Biochemist: The target is a cupin type-2 domain-containing protein.

Target sequence: MTQTTTSHAEGAHFERGLRAFFEYRDLGIAKATEGAFGAHVIRGIPGEHATGQWHTHDLPFQMFFVLKGWVRFEYEDIGEKTFKAGDCCYQPRLVKHREIEHSDDVEILEITGPAEFETKVVPAPASAAAAE

Starting minibinder: QEYTPLEGEDFDDVLAILQQNPNSEYETEPIEIDGKKYYRYRIALKKEDGTIEYYEADVRALGGI

Co-folded model of the target and the binder:
């Protein structure tokens, strides 16, 4: 039986995760929902920068909401977009995207359904290749 | 197949070599080591000169974007 679950920012633990240039604070949602949903606060590491490679996530639901700073992504369908504090993005299942850059102080809430998912390497989309 | 550990072993290292060698193939397998979840990549890296190198990497399965 799951219970009301809380996570408090003061004293929170960040650890390495999927991306080498980010740290991740687990919010306890995957455990509380028995894997139905995941949630993390993602933050930049000063001096670490995105490498700009294209990928997809096999996720029925993924969104992020910028809490602090900014991040810039490129999407196969809508091109380059910059997201600042207060902005959000819903990333459709398997949409090809890459991070271009982020501020040193960026913090992002990510919510997924389900909690576990695969990330796959893909070639640059035709839309990006045609822009040469 | 005998696989060489990929230097660095994060997702961005996997991304870099696969994008530089676009005819390469790979498989993933979810694994858990010491209570932490990973995706194990096993990569057949097809170089431009036709040679194939075999790498593996355990990529931390925490977070996305």
């Amino acid at each position: 039986m799951t219970q009301t679950t809380t996570s408090h920012a003061e004293g929170a633990h960040f650890e390495r995760g999927l991306r080498a240039f980010f740290e991740y604070r687990d919010l306890g949602i995957a455990k509380a929902t028995e894997g139905a949903f995941g949630a993390h606060v993602i933050r930049g590491i000063p001096g670490e920068h995105a490498t700009g490679q294209w990928h997809t996530h096999d996720l029925p639901f993924q969104m992020f909401f910028v809490l602090k700073g900014w991040v810039r992504f490129e999407y196969e369908d809508i091109g380059e977009k910059t997201f600042k504090a207060g902005d959000c993005c819903y990333q459709p299942r398997l949409v090809k995207h890459r991070e271009i850059e982020h501020s040193d102080d960026v913090e992002i809430l990510e919510i997924t359904g389900p909690a576990e998912f695969e990330t796959k390497v893909v070639p640059a989309p035709a839309s990006a290749a045609a822009a040469e | 197949q005998e696989y060489t550990p990929l230097e660095g072993e994060d997702f961005d290292d996997v991304l870099a070599i696969l994008q530089q060698n676009p005819n390469s193939e790979y498989e993933t397998e979810p694994i858990e080591i010491d209570g932490k979840k990973y995706y194990r990549y096993r990569i057949a890296l097809k170089k431009e000169d036709g040679t194939i190198e075999y790498y593996e990497a355990d990529v931390r399965a925490l977070g996305g974007i």

Structural biologist: Every structure and binding change here is predicted by computation rather than measured.

Biochemist: The first trial pairs Y39H with G64Q. What do the original residues touch, and what happens?

Structural biologist: Binder Tyr39 rests against target Phe117 and Glu118 and hydrogen-bonds to the Phe117 backbone, while the binder's Gly64 backbone bonds to target Glu110. Predicted binding is about unchanged, so the start remains the incumbent, our best design so far. Gln64 adds contacts with target His57, Leu59, Thr112 and Phe117, but His39 only grazes Phe117. Gains and losses may cancel.

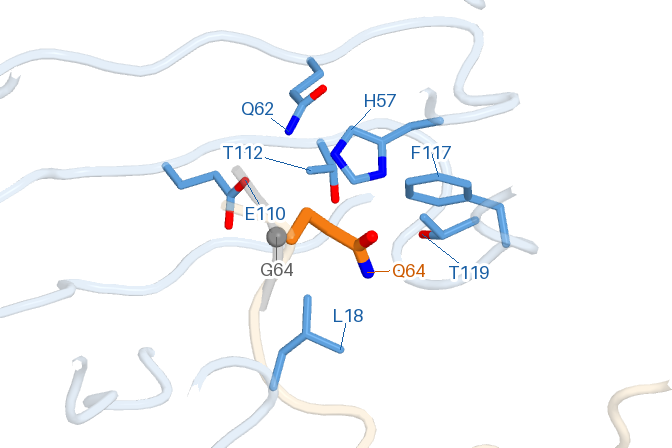
G64Q near target His57, Glu110 and Phe117, with the old side chain gray, the new one orange and target residues blue. The close-ups each come from a single predicted structure, whose polar contacts are dashed; some don't hold up in repeat predictions, and the text doesn't count them.

Biochemist: What about Q19D with G64H?

Structural biologist: Gln19, in the binder's helix, leans on target Gln53, and Gly64 has just its backbone bond. The pair is predicted to leave binding much the same and is set aside. His64 reaches target His57, Leu59, Gln62 and Thr112, but the binder shifts, Asp19 hardly meets Gln53, and binder Phe11 and Asp12 lose contacts, possibly offsetting the additions.

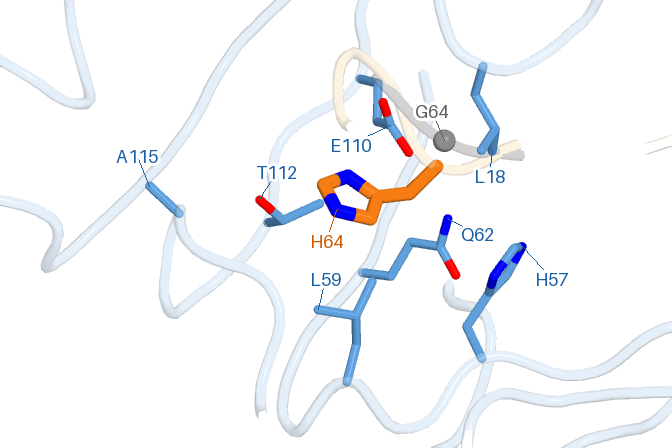
G64H among target His57, Leu59, Gln62 and Glu110.

Biochemist: And K37N with G64L?

Structural biologist: Binder Lys37 forms a salt bridge with target Glu116, and Gly64 bonds to target Glu110. Modelled binding again holds level, and the incumbent stays. Asn37 has no lasting target contact, while Leu64 nestles against target His57, Leu59, Gln62 and Phe117. Either the packing compensates for the bridge, or neither matters much.

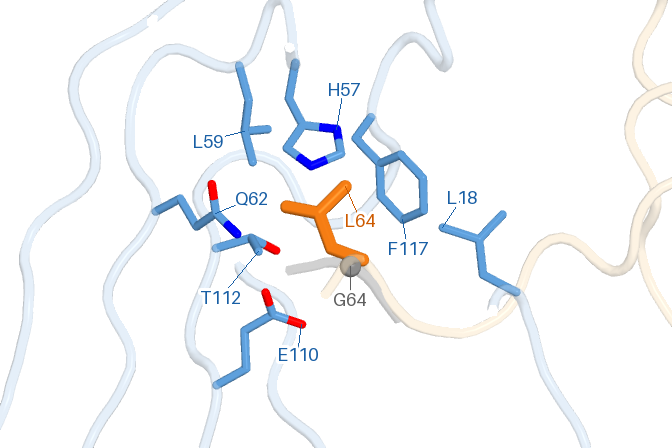
G64L beside target His57, Leu59, Gln62 and Phe117.

Biochemist: What does K37H do alone?

Structural biologist: It removes the lysine paired with target Glu116. Predicted binding scarcely moves, so Lys37 stays. His37 touches and hydrogen-bonds to that glutamate, and binder Lys36 gains a salt bridge to target Glu15. The original charge pair therefore seems replaceable.

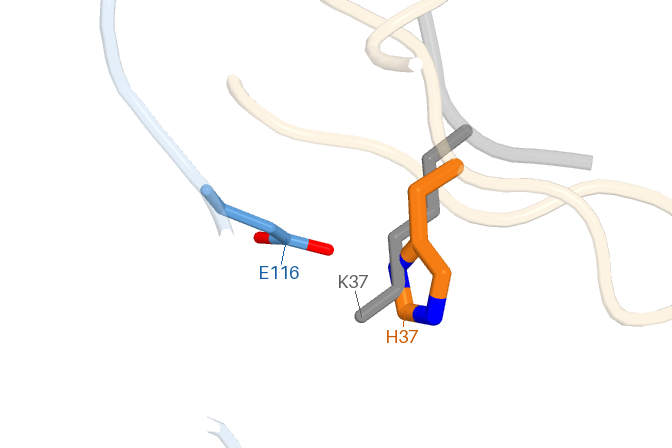
K37H next to target Glu116.

Biochemist: How does L15A fare?

Structural biologist: Leu15, in the binder's helix, lies against target Gln53 and Val121. The replacement is predicted to boost binding, and Ala15 enters the incumbent. Alanine keeps both neighbours, and binder Phe11 now reaches target Lys120, although binder Gln19 and Tyr39 give up some contact. A smaller side chain may let the helix settle more comfortably, and alanine generally suits helices.

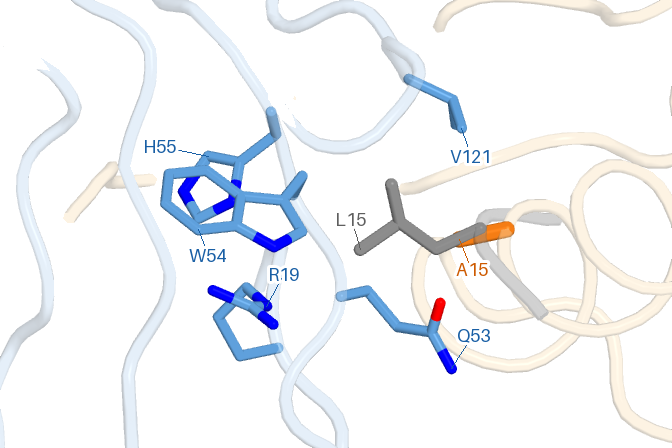
L15A with target Gln53, Trp54 and Val121.

Biochemist: On that background, what comes of T28A with G64S?

Structural biologist: Binder Thr28 hydrogen-bonds to target Glu118, as Gly64 does to target Glu110. Together the replacements are predicted to diminish binding, and neither is kept. Ser64 adds hydrogen bonds to target Gln62 and Glu110, but Ala28 loses touch, and binder Tyr26 drops its bond to the target's Val121 backbone. Losing the threonine hydroxyl is a plausible cause, though not an isolated one.

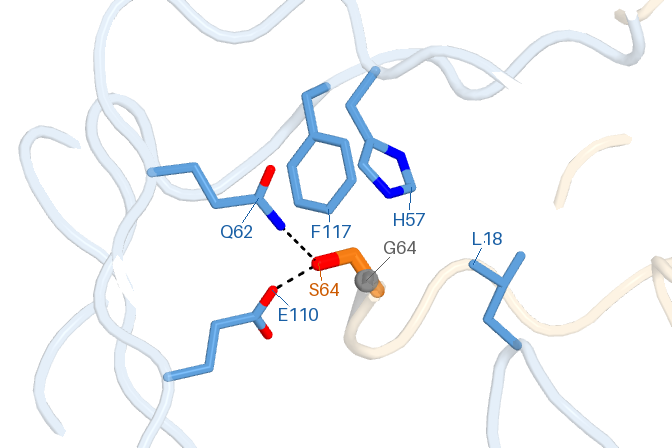
G64S near target His57, Gln62 and Glu110.

Biochemist: How about F11Q with G64N?

Structural biologist: Binder Phe11 sits among target Leu18, Arg19, His55, Thr119, Lys120 and Val121, whereas Gly64 offers only backbone. This trial is predicted to diminish binding greatly and is discarded. The binder cannot be placed reliably, so its new contacts are unknown. I suspect a polar amide serves poorly where the ring covered nonpolar surface, but Asn64 could contribute.

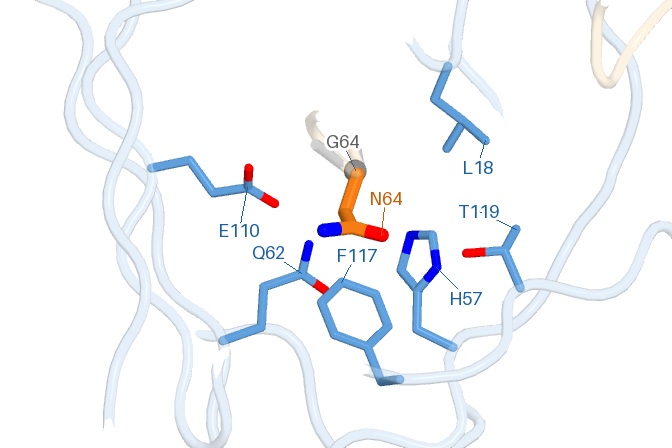
G64N and target His57, Gln62, Glu110 and Phe117.

Biochemist: What happens with Y39I and I65R?

Structural biologist: Tyr39 covers target Phe117 and Glu118. Ile65, the binder's last residue, fills a pocket lined by target Phe22, Ile42, Phe64, Phe73 and Glu110. The pair is predicted to diminish binding, so the incumbent stands. Arg65 makes a salt bridge with target Glu110 and a hydrogen bond with Gln91, while Ile39 loses steady contact. Burying a charge among oily residues may cost more than those bonds repay, and the missing tyrosine may also count.

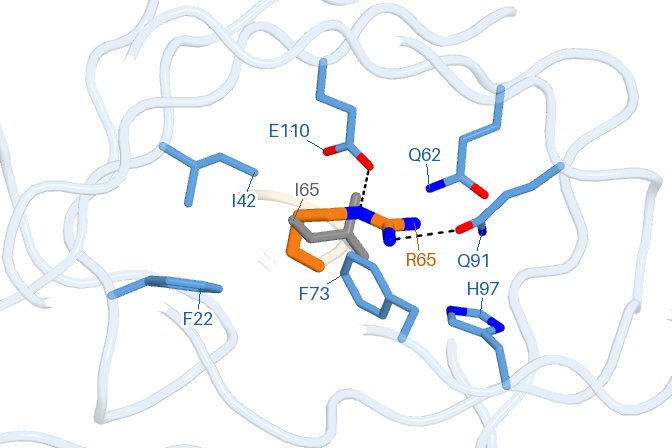
I65R amid target Phe22, Phe73, Gln91 and Glu110.

Biochemist: And A15Q with L18M, in the binder's helix?

Structural biologist: Ala15 touches target Gln53 and Val121, and the binder's Leu18 also meets Val121. These replacements are predicted to diminish binding and are dropped. Gln15 adds hydrogen bonds to the target backbone at Gln53 and Trp54, and Met18 retains Val121. The contacts don't explain the decline, though it fits a preference for a small residue at 15.

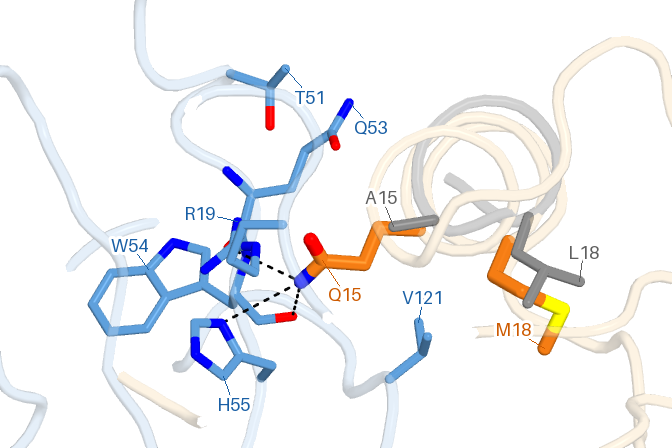
A15Q and L18M opposite target Gln53, Trp54 and Val121.

Biochemist: What about F11Y with A15L?

Structural biologist: Phe11 occupies the patch around target Leu18 and His55, with Ala15 nearby on target Gln53 and Val121. The combination is predicted to diminish binding, leaving the incumbent in place. Tyr11 keeps most of the ring's neighbours but loses target Lys120, and Leu15 touches what alanine did. Undoing L15A could account for this, so the tyrosine's own effect is unclear.

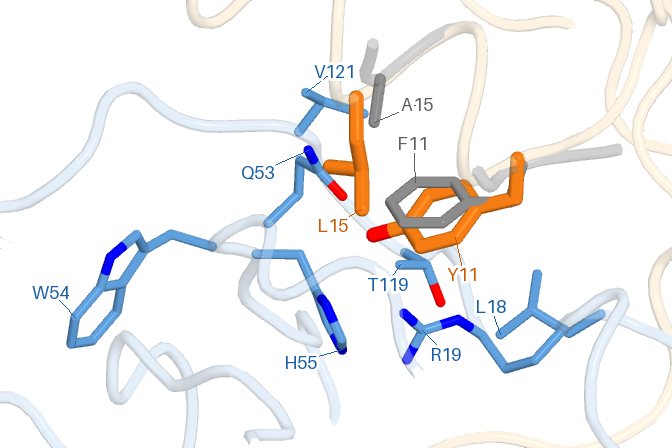
F11Y and A15L by target Leu18, Gln53, His55 and Val121.

Biochemist: Where do A16S and R60N lead?

Structural biologist: Binder Ala16 just brushes target Gln53, while Arg60 bridges to target Glu15 and lies over Gly17. No appreciable change in binding is predicted, and neither is adopted. Ser16 stays peripheral. Asn60 still touches Gly17 and hydrogen-bonds to the target's Arg16 backbone, perhaps making up for the salt bridge.

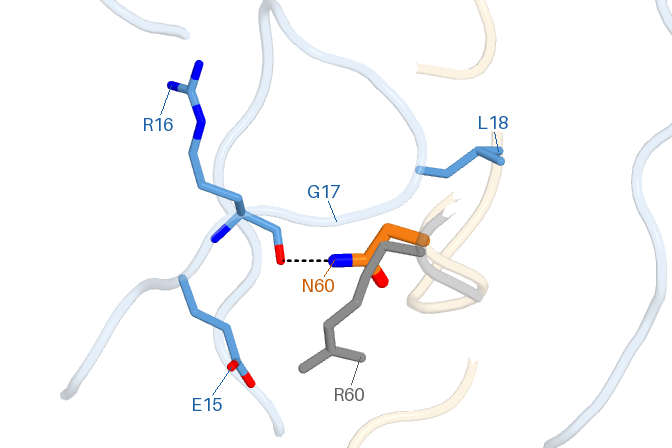
R60N alongside target Glu15, Arg16 and Gly17.

Biochemist: How do K37Y and I65F compare with the incumbent?

Structural biologist: Lys37 pairs with target Glu116, and Ile65 sits in the hydrophobic pocket. Replacing both is predicted to diminish binding, so both stay. Tyr37 finds no stable partner. Phe65 remains in the pocket, touching target Ile108 but no longer Glu110, and binder Tyr26 loses its bond to target Val121. The rigid ring may fit less well, although the lost Glu116 contact could share the blame.

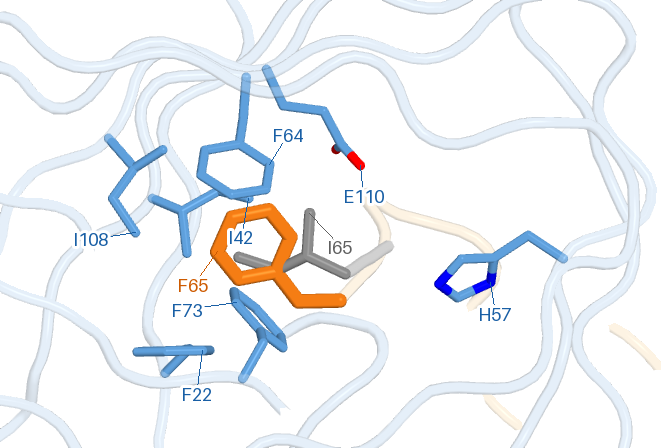
I65F surrounded by target Phe22, Ile42, Phe64, Phe73 and Ile108.

Biochemist: And T28R with L62N?

Structural biologist: Thr28 bonds to target Glu118. Binder Leu62 lies against target Glu15, Gly17 and Tyr24 and pairs backbones with target Leu18. The trial is predicted to diminish binding sharply and is not carried forward. No dependable bound arrangement emerges. Arginine may be too long for threonine's place, or asparagine too polar for leucine's.

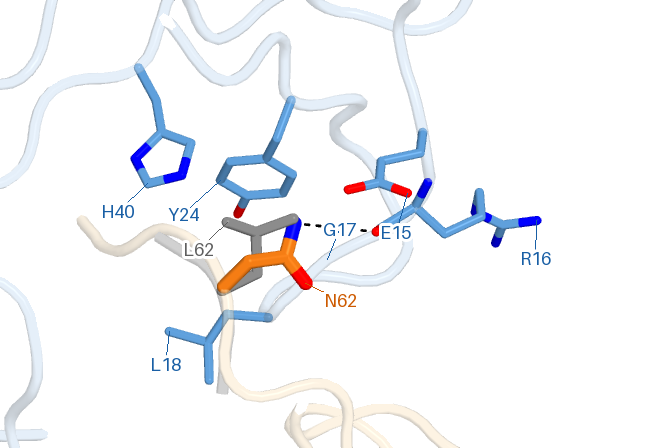
L62N near target Glu15, Gly17, Leu18 and Tyr24.

Biochemist: What do F11L and L62I give?

Structural biologist: Phe11 spans the patch from target Leu18 to Val121, and Leu62 rests by target Gly17 and Tyr24. This pair is predicted to boost binding, and both join the incumbent. Leu11 touches target Leu18, Arg19, Thr119 and Val121 and gains a backbone-to-backbone hydrogen bond with Leu18. Ile62 keeps leucine's contacts, while binder Arg60 trades its salt bridge for contact with target Arg16. A smaller hydrophobic residue at 11 may let the backbones approach, but this trial alone cannot divide the credit.

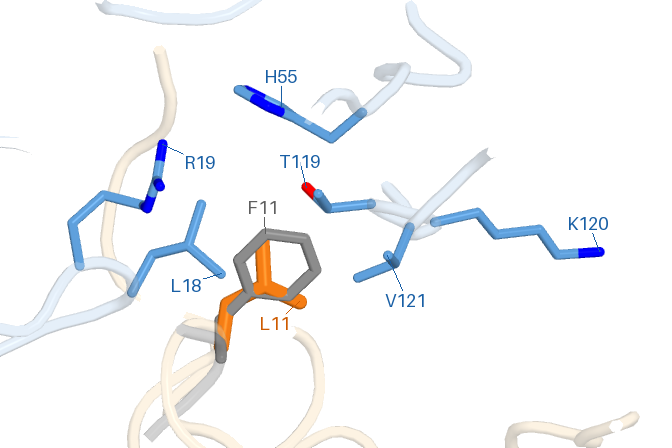
F11L among target Leu18, Arg19, Thr119 and Val121.

Biochemist: What about L11F, with Ile62 retained?

Structural biologist: Leu11 has that packing and the bond to target Leu18. Restoring phenylalanine is predicted to diminish binding greatly, so leucine stays. The ring regains target His55 and Lys120, but the backbone bond disappears, as does binder Arg60's bond to target Gly17. This isolates leucine's advantage in this background, and suggests that backbone fit matters more here than touching extra residues.

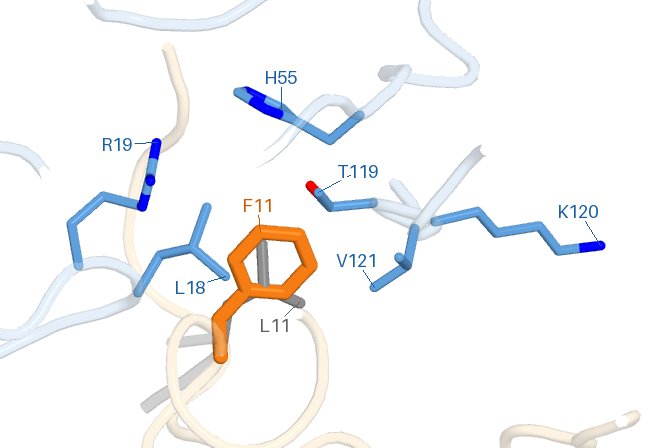
L11F with target Leu18, His55, Lys120 and Val121.

Biochemist: How does Y41I with I65M turn out?

Structural biologist: Binder Tyr41 hydrogen-bonds to the target's Thr119 backbone, and Ile65 now contacts target Phe22, Ile42, Phe73, Ile108 and Glu110. The pair is predicted to diminish binding steeply and is rejected, with the binder's position too uncertain to describe. Isoleucine cannot supply tyrosine's hydroxyl, and flexible methionine may anchor the pocket less firmly. Either could matter.

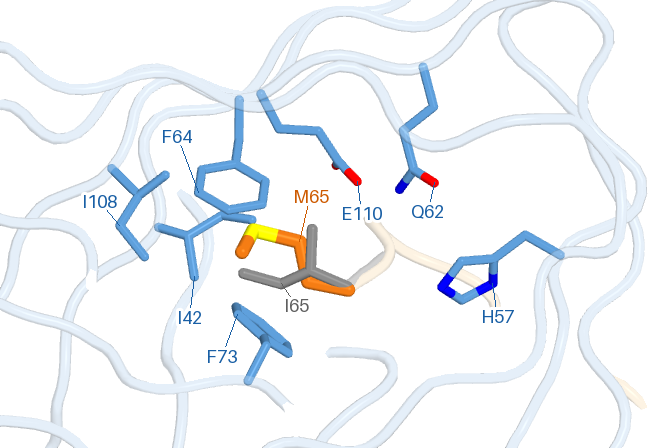
I65M amid target Ile42, Phe64, Phe73 and Ile108.

Biochemist: And L11Q with I65G?

Structural biologist: Leu11 covers the patch at target Leu18, and Ile65 fills the pocket. Changing them is predicted to diminish binding severely, and the incumbent holds. There is no trustworthy complex to inspect. Glycine has no side chain to fill a pocket and glutamine is polar, so the binder probably loses both hydrophobic anchors.

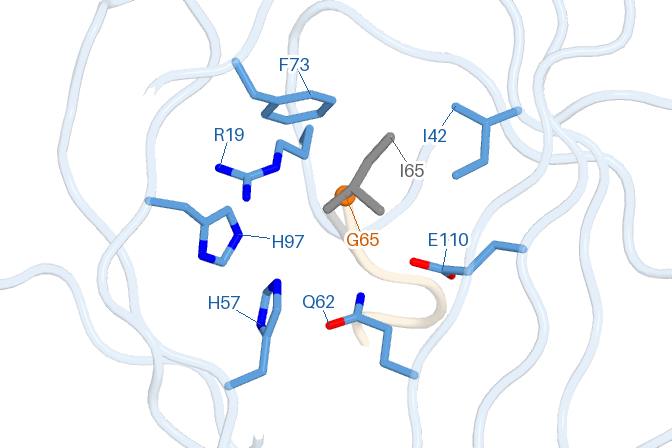
I65G and target Ile42, His57, Phe73 and Glu110.

Biochemist: What follows from D10S with Q19E?

Structural biologist: Binder Asp10 touches target Ala20, and Gln19 touches target Gln53. The replacements are predicted to boost binding, and both are kept. Ser10 stays against Ala20, Glu19 only skims Gln53, and the binder's Ile65 backbone gains a hydrogen bond to target Arg19. These modest differences offer little explanation. Serine can cap the start of a helix, but so can aspartate, and neither replacement is tested alone.

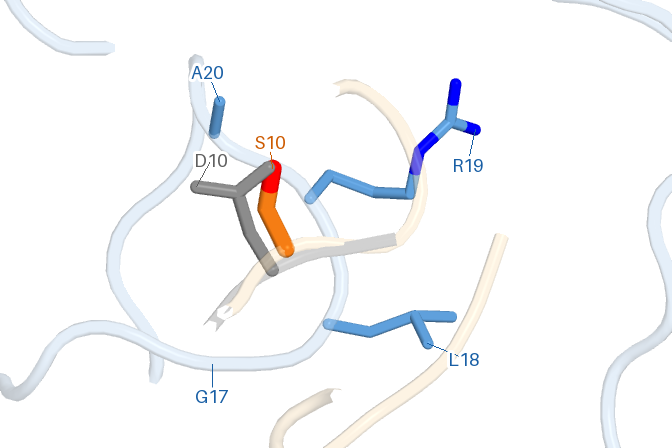
D10S beside target Arg19 and Ala20.

Biochemist: What about L11H with Y41W?

Structural biologist: Leu11 contacts target Leu18, Arg19, His55, Thr119 and Val121, while Tyr41 bonds to the Thr119 backbone. This trial is predicted to diminish binding greatly, so the incumbent remains. His11 keeps the backbone pairing and bonds to target His55, but loses Arg19 and Val121. Trp41 rests on Val121 without tyrosine's bond, and binder Asp12 and Arg60 lose hydrogen bonds too. Poorer packing and the lost bonds may both contribute.

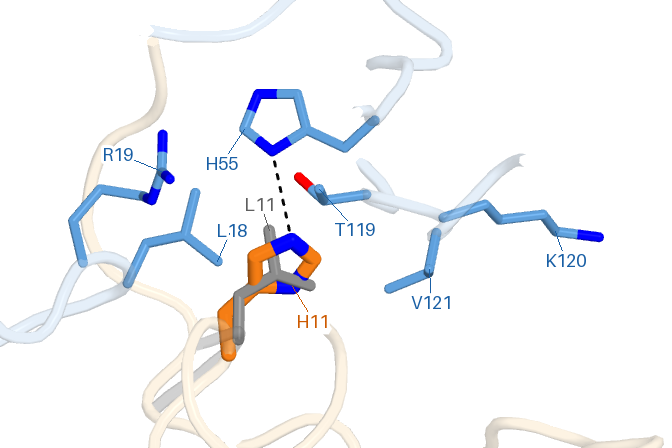
L11H near target Leu18, His55 and Thr119.

Biochemist: Which design comes out best overall?

Structural biologist: The one carrying D10S, F11L, L15A, Q19E and L62I, a set predicted to boost binding greatly over the start.

Final sequence: QEYTPLEGESLDDVAAILEQNPNSEYETEPIEIDGKKYYRYRIALKKEDGTIEYYEADVRAIGGI

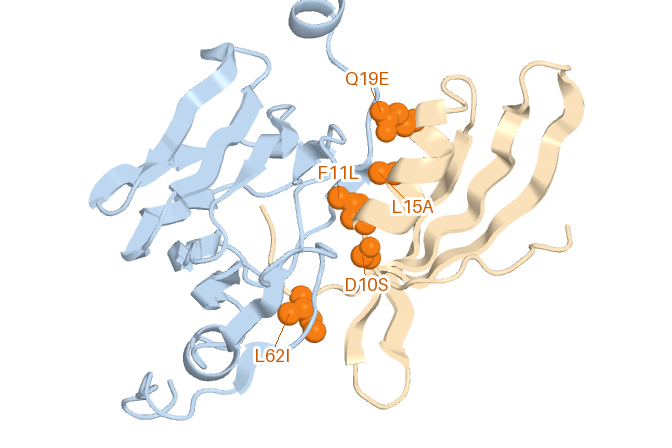
The whole final complex, with the target pale blue, the binder pale orange and side chains that differ from the start as orange spheres.

Biochemist: So what does this target want from a binder?

Structural biologist: The predictions favor hydrophobic anchors of moderate size. On the binder, that means leucine at 11, pairing backbones with target Leu18, an aliphatic residue at 62 against target Tyr24, and isoleucine at 65 in the pocket by target Phe22, Ile42 and Phe73. They also favor a small alanine at 15, facing target Gln53 and Val121. The preferences at 11 and 15 are clearest, because single replacements support them.

Around those anchors, the favored design keeps a polar network: binder Asp12 with target Arg19, Thr28 with target Glu118, and Tyr26 and Tyr41 with the target backbone at Val121 and Thr119. The salt bridges from binder positions 37 and 60 appear negotiable, and side chains at 64 bring no net predicted gain in the pairs tried.

The predictions argue against phenylalanine at 11 and bulk at 15. Less certainly, since the evidence comes from paired replacements, they disfavor polar residues at 11 or 62, giving up isoleucine at 65, and removing the hydroxyls at 28 or 41.